Researcher: The binder covers a mostly helical surface near the C-terminus of pseudaminic acid cytidylyltransferase from Gammaproteobacteria.

The target is: MNVCIIPARGGSKRIPRKNIKNFCGKPIIAYAIEAAITSGCFDQVIVSTDDQEIAEVARKFGAKTPFIRPAELSDDHCGTLEVINHAINWLAEAGTPANYVCTLYGTSPFVKAESLKKALSILTSQTEKIYCFGVCEYPVPIQQAFSISDKQKIAMFEPDSFGIRTQDLTPAYFDAGQFYWGTAQGFLSEKCMFSDAAIPYILPKYEVHDIDNNDDWILAEAMYVALEKIALENTP

The starting 73-residue minibinder is: SGEEREIERQKGEVADFLRSLKEYIRRNRGGKSLKENIEEYLRQLRRFYRENAEEYPVSQKLIELIIEYLESQ

Co-folded model of the target and the binder:
């Protein structure tokens, strides 16, 4: 059984009601739910929430809310892995154990159903790997980054990278914060994802946006509108 | 294909423009509204394109679409 788990708590300080706030005309969580359903990868698409209104919106868009997330897993200090493992354990206790699990953030309006489908295929083809998750290339070489101290002193994080041409440096990637495929046992084992146990799924930069404040929200909506316009102008 | 590469290039340009605008807003947040910062950035950008009138017809069109959306907010 393959399960999508969308964590979406009700408490958000920087953007009130973030997970159900309208993004380009519908609740932002709807984009993740619809991508998961459209992918055809999942026996269940589950939203893990402590909030009844979020649960109702999730169900309206076709997700299931078979439980309400316990209060101790809904505070500011609870990690995402704890939330996902609660859902995995709940499914096992309900007699519907998961084999493959995809964590998909509810604030992922650019996620593609095709990416979810391809990433599962990649993971299942490499039986020794535990994870496959979305990553994005840094726009600049991080090896030549430096800090500036309170006393205005410069220190490189990797001093041996000084003077190396950009094209001669290994590209660096970051966690896109979008989707994370894994085996249920892999998540329960808590094995480190930033390791050779994981397969990187490289996302194009236009699908990766951190939305941390209201300005970010507006800029992400502008990006969404632009991408839709490009798609329409290139459709026969 | 060549058409697919052009579409990917357009998407990348829009992403780069929005990243640059986000960085401008972040540096100039104090004392100015979001709208004021966007208008100031756009005036500088439009002046640059006029003074460097190379052909960017697709990029300019997409940037104007983004500007229209942002101004409607």

What does that surface offer?

Modeller: A nonpolar strip of Leu219, Ala222, Met223, Ala226, Leu227 and Ile230, with Lys205 and Tyr206 alongside and acidic Asp215 and Asp216 at one end. All three binder helices touch the target. Every structure and outcome here is computed, and no binding has been measured.

Researcher: Does Leu18→Lys reduce the binder's affinity?

Modeller: Yes, it reduces predicted affinity, so the starting design remains our baseline, the best so far. In helix 1, Leu18 rests against the target's Met223. Lysine keeps that contact and hydrogen-bonds to the target's His209 and Val208 backbone, but the binder shifts and its Glu8 leaves the target's Tyr206. Partly burying a charge may cost more than the new bonds repay.

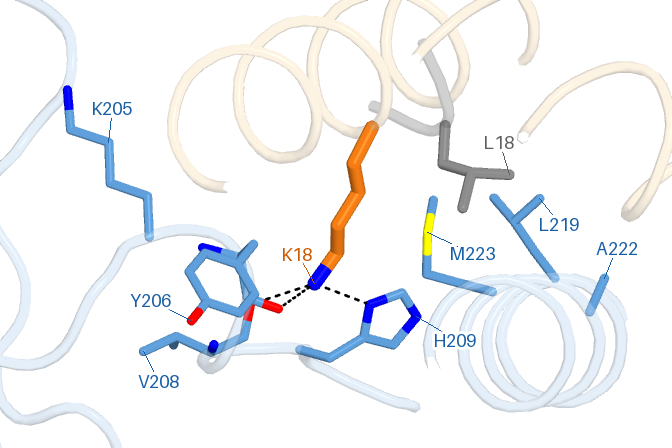
Leu18→Lys near target Val208, His209 and Met223, with the old side chain gray, the new one orange and target residues blue. Throughout, dashed lines are the polar contacts of just the one model drawn; only those that persist from model to model count as bonds in the text.

Researcher: What does Gln10→Leu + Ala15→Gln do to binding?

Modeller: It greatly weakens predicted binding. In helix 1, Gln10 only grazes the target, while Ala15 nestles against its Lys205, Tyr206 and Met223. The variant cannot be placed reliably, so crowding by the longer glutamine is only a guess.

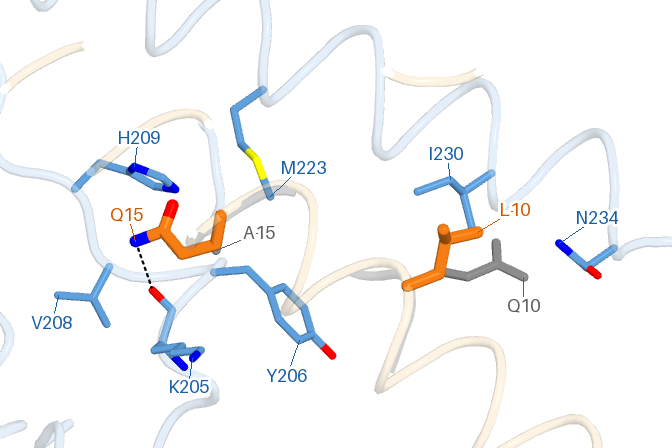
Gln10→Leu + Ala15→Gln near target Lys205, Tyr206, Met223 and Ile230.

Researcher: Should I expect Arg19→Tyr + Tyr69→Asp to leave binding intact, or change it?

Modeller: Expect a change for the worse. Tyr19 removes a positive charge near the target's Lys205 and bonds to the target backbone. In helix 3, however, Tyr69 had covered the target's Glu221, Ala222 and Val225, and aspartate reaches only Val225. The lost packing may outweigh the gain.

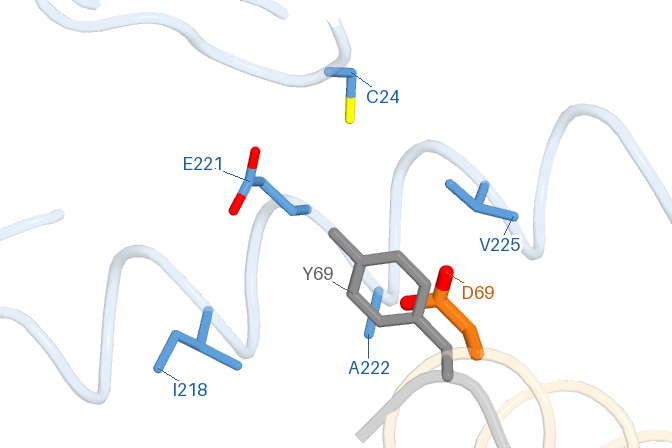
Tyr69→Asp near target Glu221, Ala222 and Val225.

Researcher: Is the Gln10→Phe + Tyr69→Arg variant worse at binding than the baseline?

Modeller: Yes, it is predicted to be worse. Phe10 meets the target's Ile230 and Arg69 forms a salt bridge with its Glu221, but the binder's Leu21, Leu62 and Leu70 lose nonpolar contacts. The additions apparently do not make up for that.

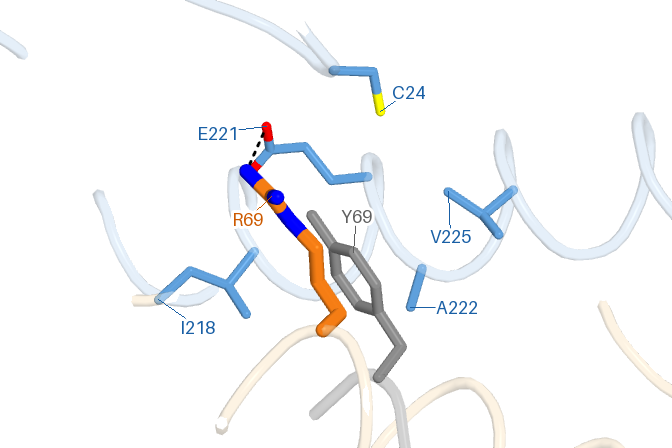
Tyr69→Arg near target Glu221, Ala222 and Val225.

Researcher: Does Ala15→Asp + Leu18→Gln weaken or strengthen the grip?

Modeller: Neither, the modelled grip is essentially unchanged, and the baseline stays. The binder shifts, with Asp15 hydrogen-bonding to the target backbone at Lys205 and Tyr206. Gln18 keeps leucine's contact with the target's Met223 and bonds to its His209. These gains may offset the binder's Glu8 losing the target's Tyr206.

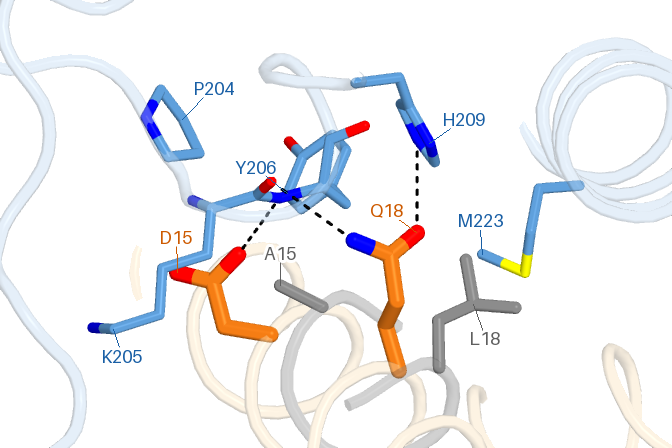
Ala15→Asp + Leu18→Gln near target Lys205, Tyr206 and His209, with the old binder laid onto the new pose.

Researcher: How would binding shift with Lys11→Met?

Modeller: It is predicted to strengthen greatly, and this becomes the baseline. In helix 1, Lys11 lay against the target's Tyr206, Leu227 and Ile230, and methionine keeps the first two. It is similarly flexible but uncharged, which probably suits this greasy patch. Elsewhere, the binder's Asp16 now touches the target's Pro139, and its Arg19 bonds to the target backbone at Lys205.

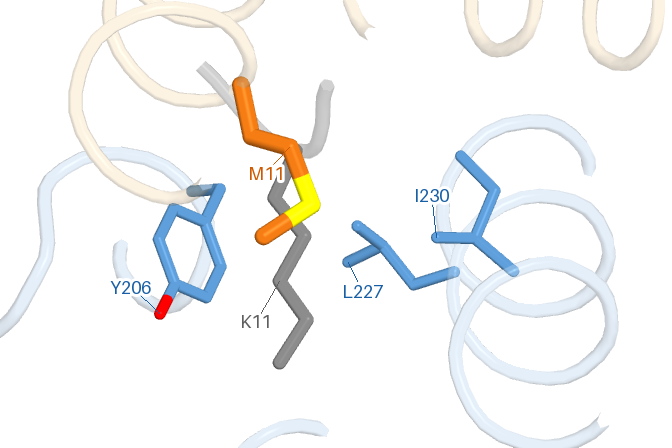
Lys11→Met near target Tyr206, Leu227 and Ile230.

Researcher: Does Leu62→His + Leu70→Tyr reduce affinity?

Modeller: Yes, predicted affinity falls sharply. In helix 3, Leu62 spans the target's Met223, Ala226 and Ile230, whereas histidine retains only Ile230. Tyr70 gives up leucine's contact with the target's Ala222 and finds no lasting replacement. Both seem to fit the nonpolar strip poorly, though their effects cannot be separated.

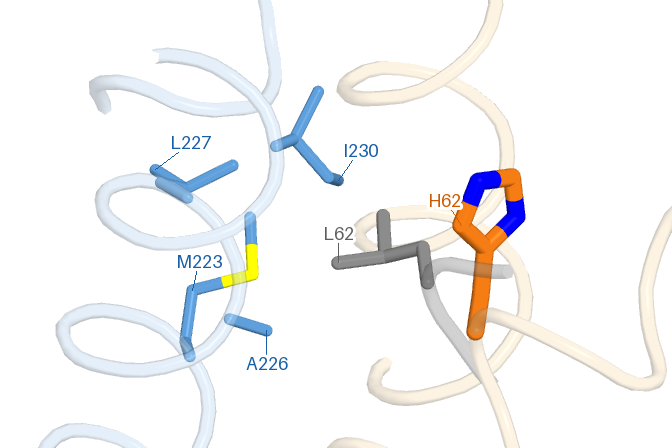
Leu62→His near target Met223, Ala226 and Ile230.

Researcher: What does Met11→Glu + Leu62→Ile do to binding?

Modeller: It weakens computed binding. Glu11 still lies against the target's Tyr206 and Leu227, but puts a charge back there, suggesting that neither sign suits the patch. Ile62, branched closer to the backbone, loses the target's Ala226 and may share the blame.

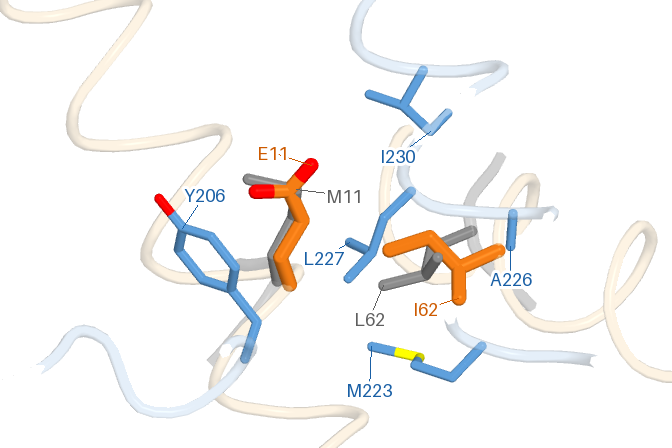
Met11→Glu + Leu62→Ile near target Tyr206, Ala226 and Leu227.

Researcher: Should Lys61→Glu + Leu65→Ala leave binding intact, or change it?

Modeller: The predicted change is for the worse. In helix 3, Lys61 forms a salt bridge with the target's Glu233, and glutamate sets like charges together instead. Leu65 covers the target's Ala226, Lys229 and Ile230, while little alanine touches only Lys229. Either loss could matter.

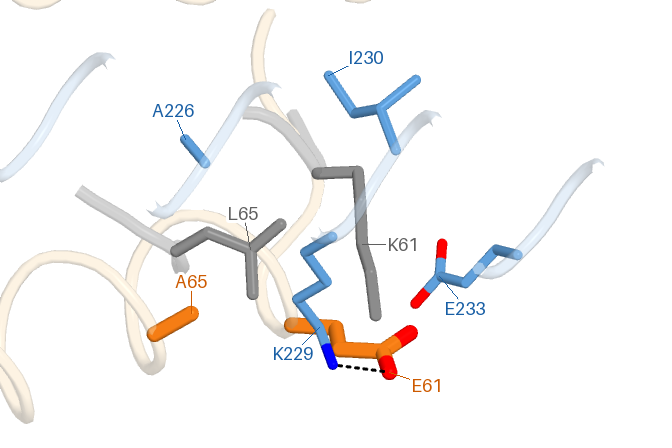
Lys61→Glu + Leu65→Ala near target Lys229, Ile230 and Glu233.

Researcher: Is the Asp16→Trp variant worse at binding than the baseline?

Modeller: Yes, worse in the prediction. Tryptophan reaches from helix 1 to the target's Pro139 and Phe174, but forfeits aspartate's salt bridge with the target's Lys205. As this swap stands alone, it suggests that the charge pair is worth more here than a large ring.

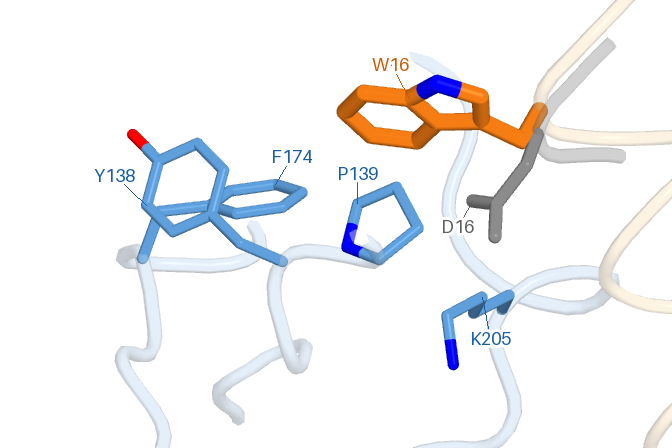
Asp16→Trp near target Pro139, Phe174 and Lys205.

Researcher: Does Ser20→Glu + Leu34→His weaken or strengthen the grip?

Modeller: It strengthens the modelled grip, and both swaps join the baseline. In helix 2, Leu34 merely leaned on the target's Asp215. Histidine hydrogen-bonds to it and touches neighbouring Asn214, and the binder's Asn37 also bonds to that aspartate. A polar side chain plausibly suits this acidic edge. Glu20 only brushes the target where serine had no lasting contact, but it may contribute too.

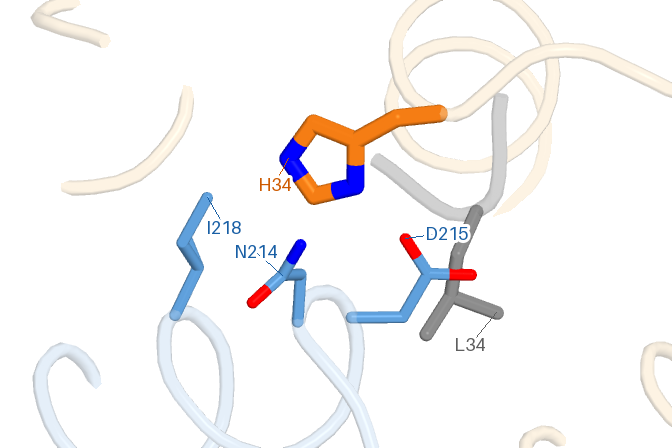
Leu34→His near target Asn214, Asp215 and Ile218, with the old binder laid onto the new pose.

Researcher: How would binding shift with Glu8→Tyr + Tyr69→Arg?

Modeller: It is expected to weaken greatly. Tyr8, in helix 1, touches the target's Tyr206 as glutamate did. Arg69 again pairs with the target's Glu221 but loses its Val225. The missing ring may matter, although these modest contact changes do not explain so large a drop.

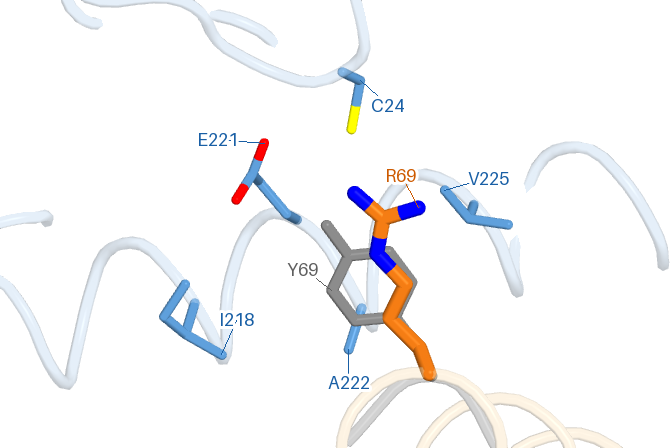
Tyr69→Arg beside target Glu221, Ala222 and Val225.

Researcher: Does Ala15→Glu + Tyr41→Gln reduce affinity?

Modeller: Yes, by a large predicted margin. Glu15 bonds to the target's His209 but loses alanine's contact with its Lys205. In helix 2, Tyr41 rested on the target's Asp215 and Leu219, and glutamine holds neither. Both the extra length at position 15 and the lost ring could be responsible.

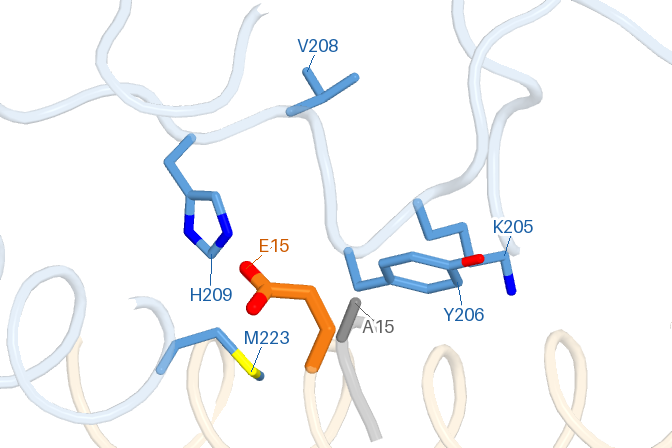
Ala15→Glu near target Lys205, Tyr206 and His209.

Researcher: What does Tyr69→Lys + Gln73→Met do to binding?

Modeller: It weakens predicted binding. Lys69 keeps the target's Ala222 and Val225 but loses its Glu221, despite their opposite charges. At the binder's tip, Met73 settles against the target's Ile218 and Glu221, where glutamine hardly reached, yet apparently cannot compensate.

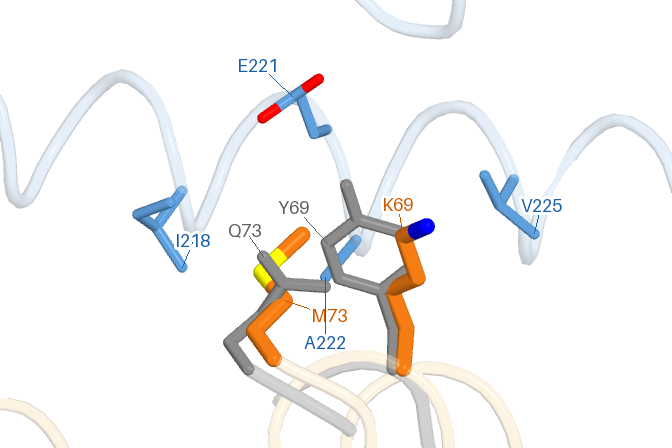
Tyr69→Lys + Gln73→Met near target Ile218, Glu221 and Val225.

Researcher: Should I expect Ile25→Leu to leave binding intact, or change it?

Modeller: Expect it to stay intact, and the baseline keeps isoleucine. Neither side chain at this helix 1 position touches the target consistently. The binder's Arg26 gains a salt bridge with the target's Asp212, while the binder's Tyr69 loses its hydrogen bond to the target's Glu221.

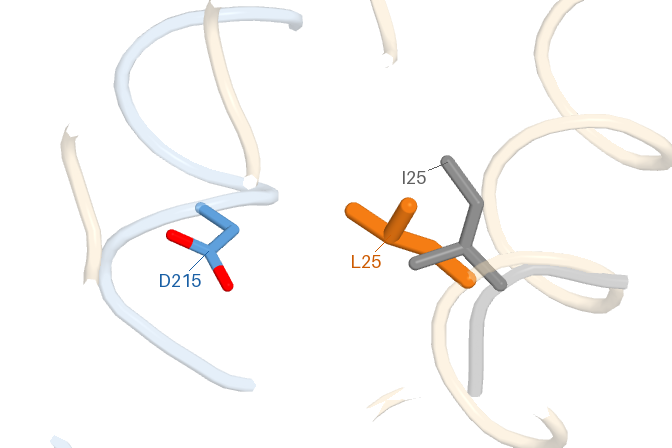
Ile25→Leu near target Asp215.

Researcher: Is the Ala15→Val + Leu62→Tyr variant worse at binding than the baseline?

Modeller: No, they are predicted to be comparable, and neither swap is kept. Val15 retains alanine's contacts and adds the target's His209. Tyr62 loses the target's Met223 but still covers its Ala226, Leu227 and Ile230. Both sites seem to accept some extra bulk when most of the packing survives.

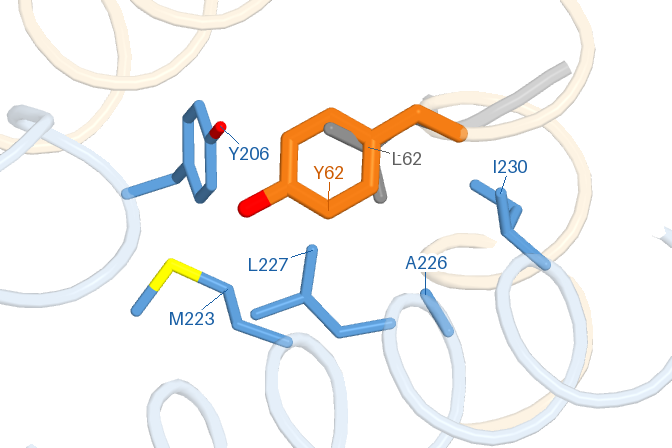
Leu62→Tyr near target Met223, Ala226, Leu227 and Ile230.

Researcher: Does Ile38→Val + Glu64→Asp weaken or strengthen the grip?

Modeller: It strengthens the computed grip, and both swaps enter the baseline. Their own contacts do not explain why: Val38, in helix 2, has less contact with the target's Ile218 than isoleucine had, and position 64, in helix 3, has no stable partner either way. The benefit may be indirect, since the binder's Lys22 and Arg26 gain salt bridges with the target's Asp210, and its Glu8 hydrogen-bonds to the target's Tyr206.

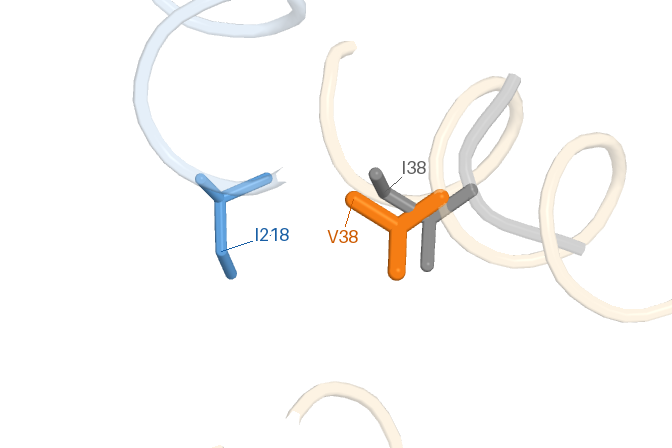
Ile38→Val near target Ile218.

Researcher: How would binding shift if this baseline took on Ile25→Leu?

Modeller: It is predicted to weaken. Leucine presses on the target's Asp215, which isoleucine only skimmed, and the binder's Lys22 and Arg26 lose their bridges to the target's Asp210. The earlier baseline lacked those bridges, which may be why the same swap was harmless there.

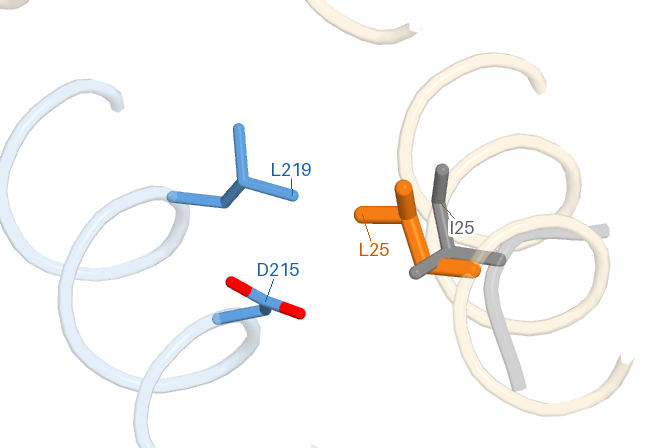
Ile25→Leu near target Asp215 and Leu219.

Researcher: Which design is best overall?

Modeller: The one carrying Lys11→Met + Ser20→Glu + Leu34→His + Ile38→Val + Glu64→Asp. It is predicted to bind far better than the start, with a confidently modelled interface.

Its sequence is: SGEEREIERQMGEVADFLRELKEYIRRNRGGKSHKENVEEYLRQLRRFYRENAEEYPVSQKLIDLIIEYLESQ

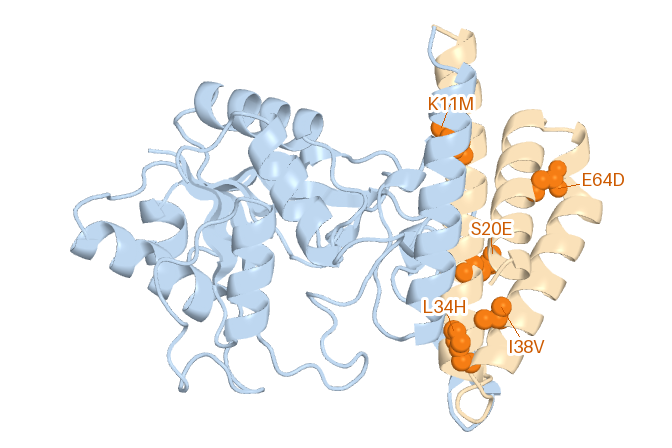
The whole final complex, with the target pale blue, the binder pale orange and side chains that differ from the start as orange spheres.

Researcher: What does this target want from a binder?

Modeller: The predictions favor uncharged packing over the nonpolar strip. The clearest case is methionine at binder position 11, against the target's Tyr206. Leucines at binder positions 18, 62, 65 and 70 and tyrosines at 41 and 69 cover much of the rest. Tyr69's ring seems to matter more than its hydrogen bond, which the best design lacks. Position 15 appears to prefer short side chains: variants with aspartate or valine hold level with alanine, while those with glutamine or glutamate fare far worse, always alongside another swap.

Around the edge, they favor complementary polar groups: binder Asp16 against target Lys205, binder Lys61 against target Glu233, binder His34 and Asn37 against target Asp215, and binder Lys22 and Arg26 against target Asp210.

They argue against lysine at binder positions 11 and 18, tryptophan at 16, and leucine at 25 once those last salt bridges are present. Paired swaps also caution, less certainly, against glutamate at 11, histidine at 62, alanine at 65 and charged residues at 69. On this surface, a new hydrogen bond or salt bridge seldom improves predicted binding when it comes at the expense of existing packing.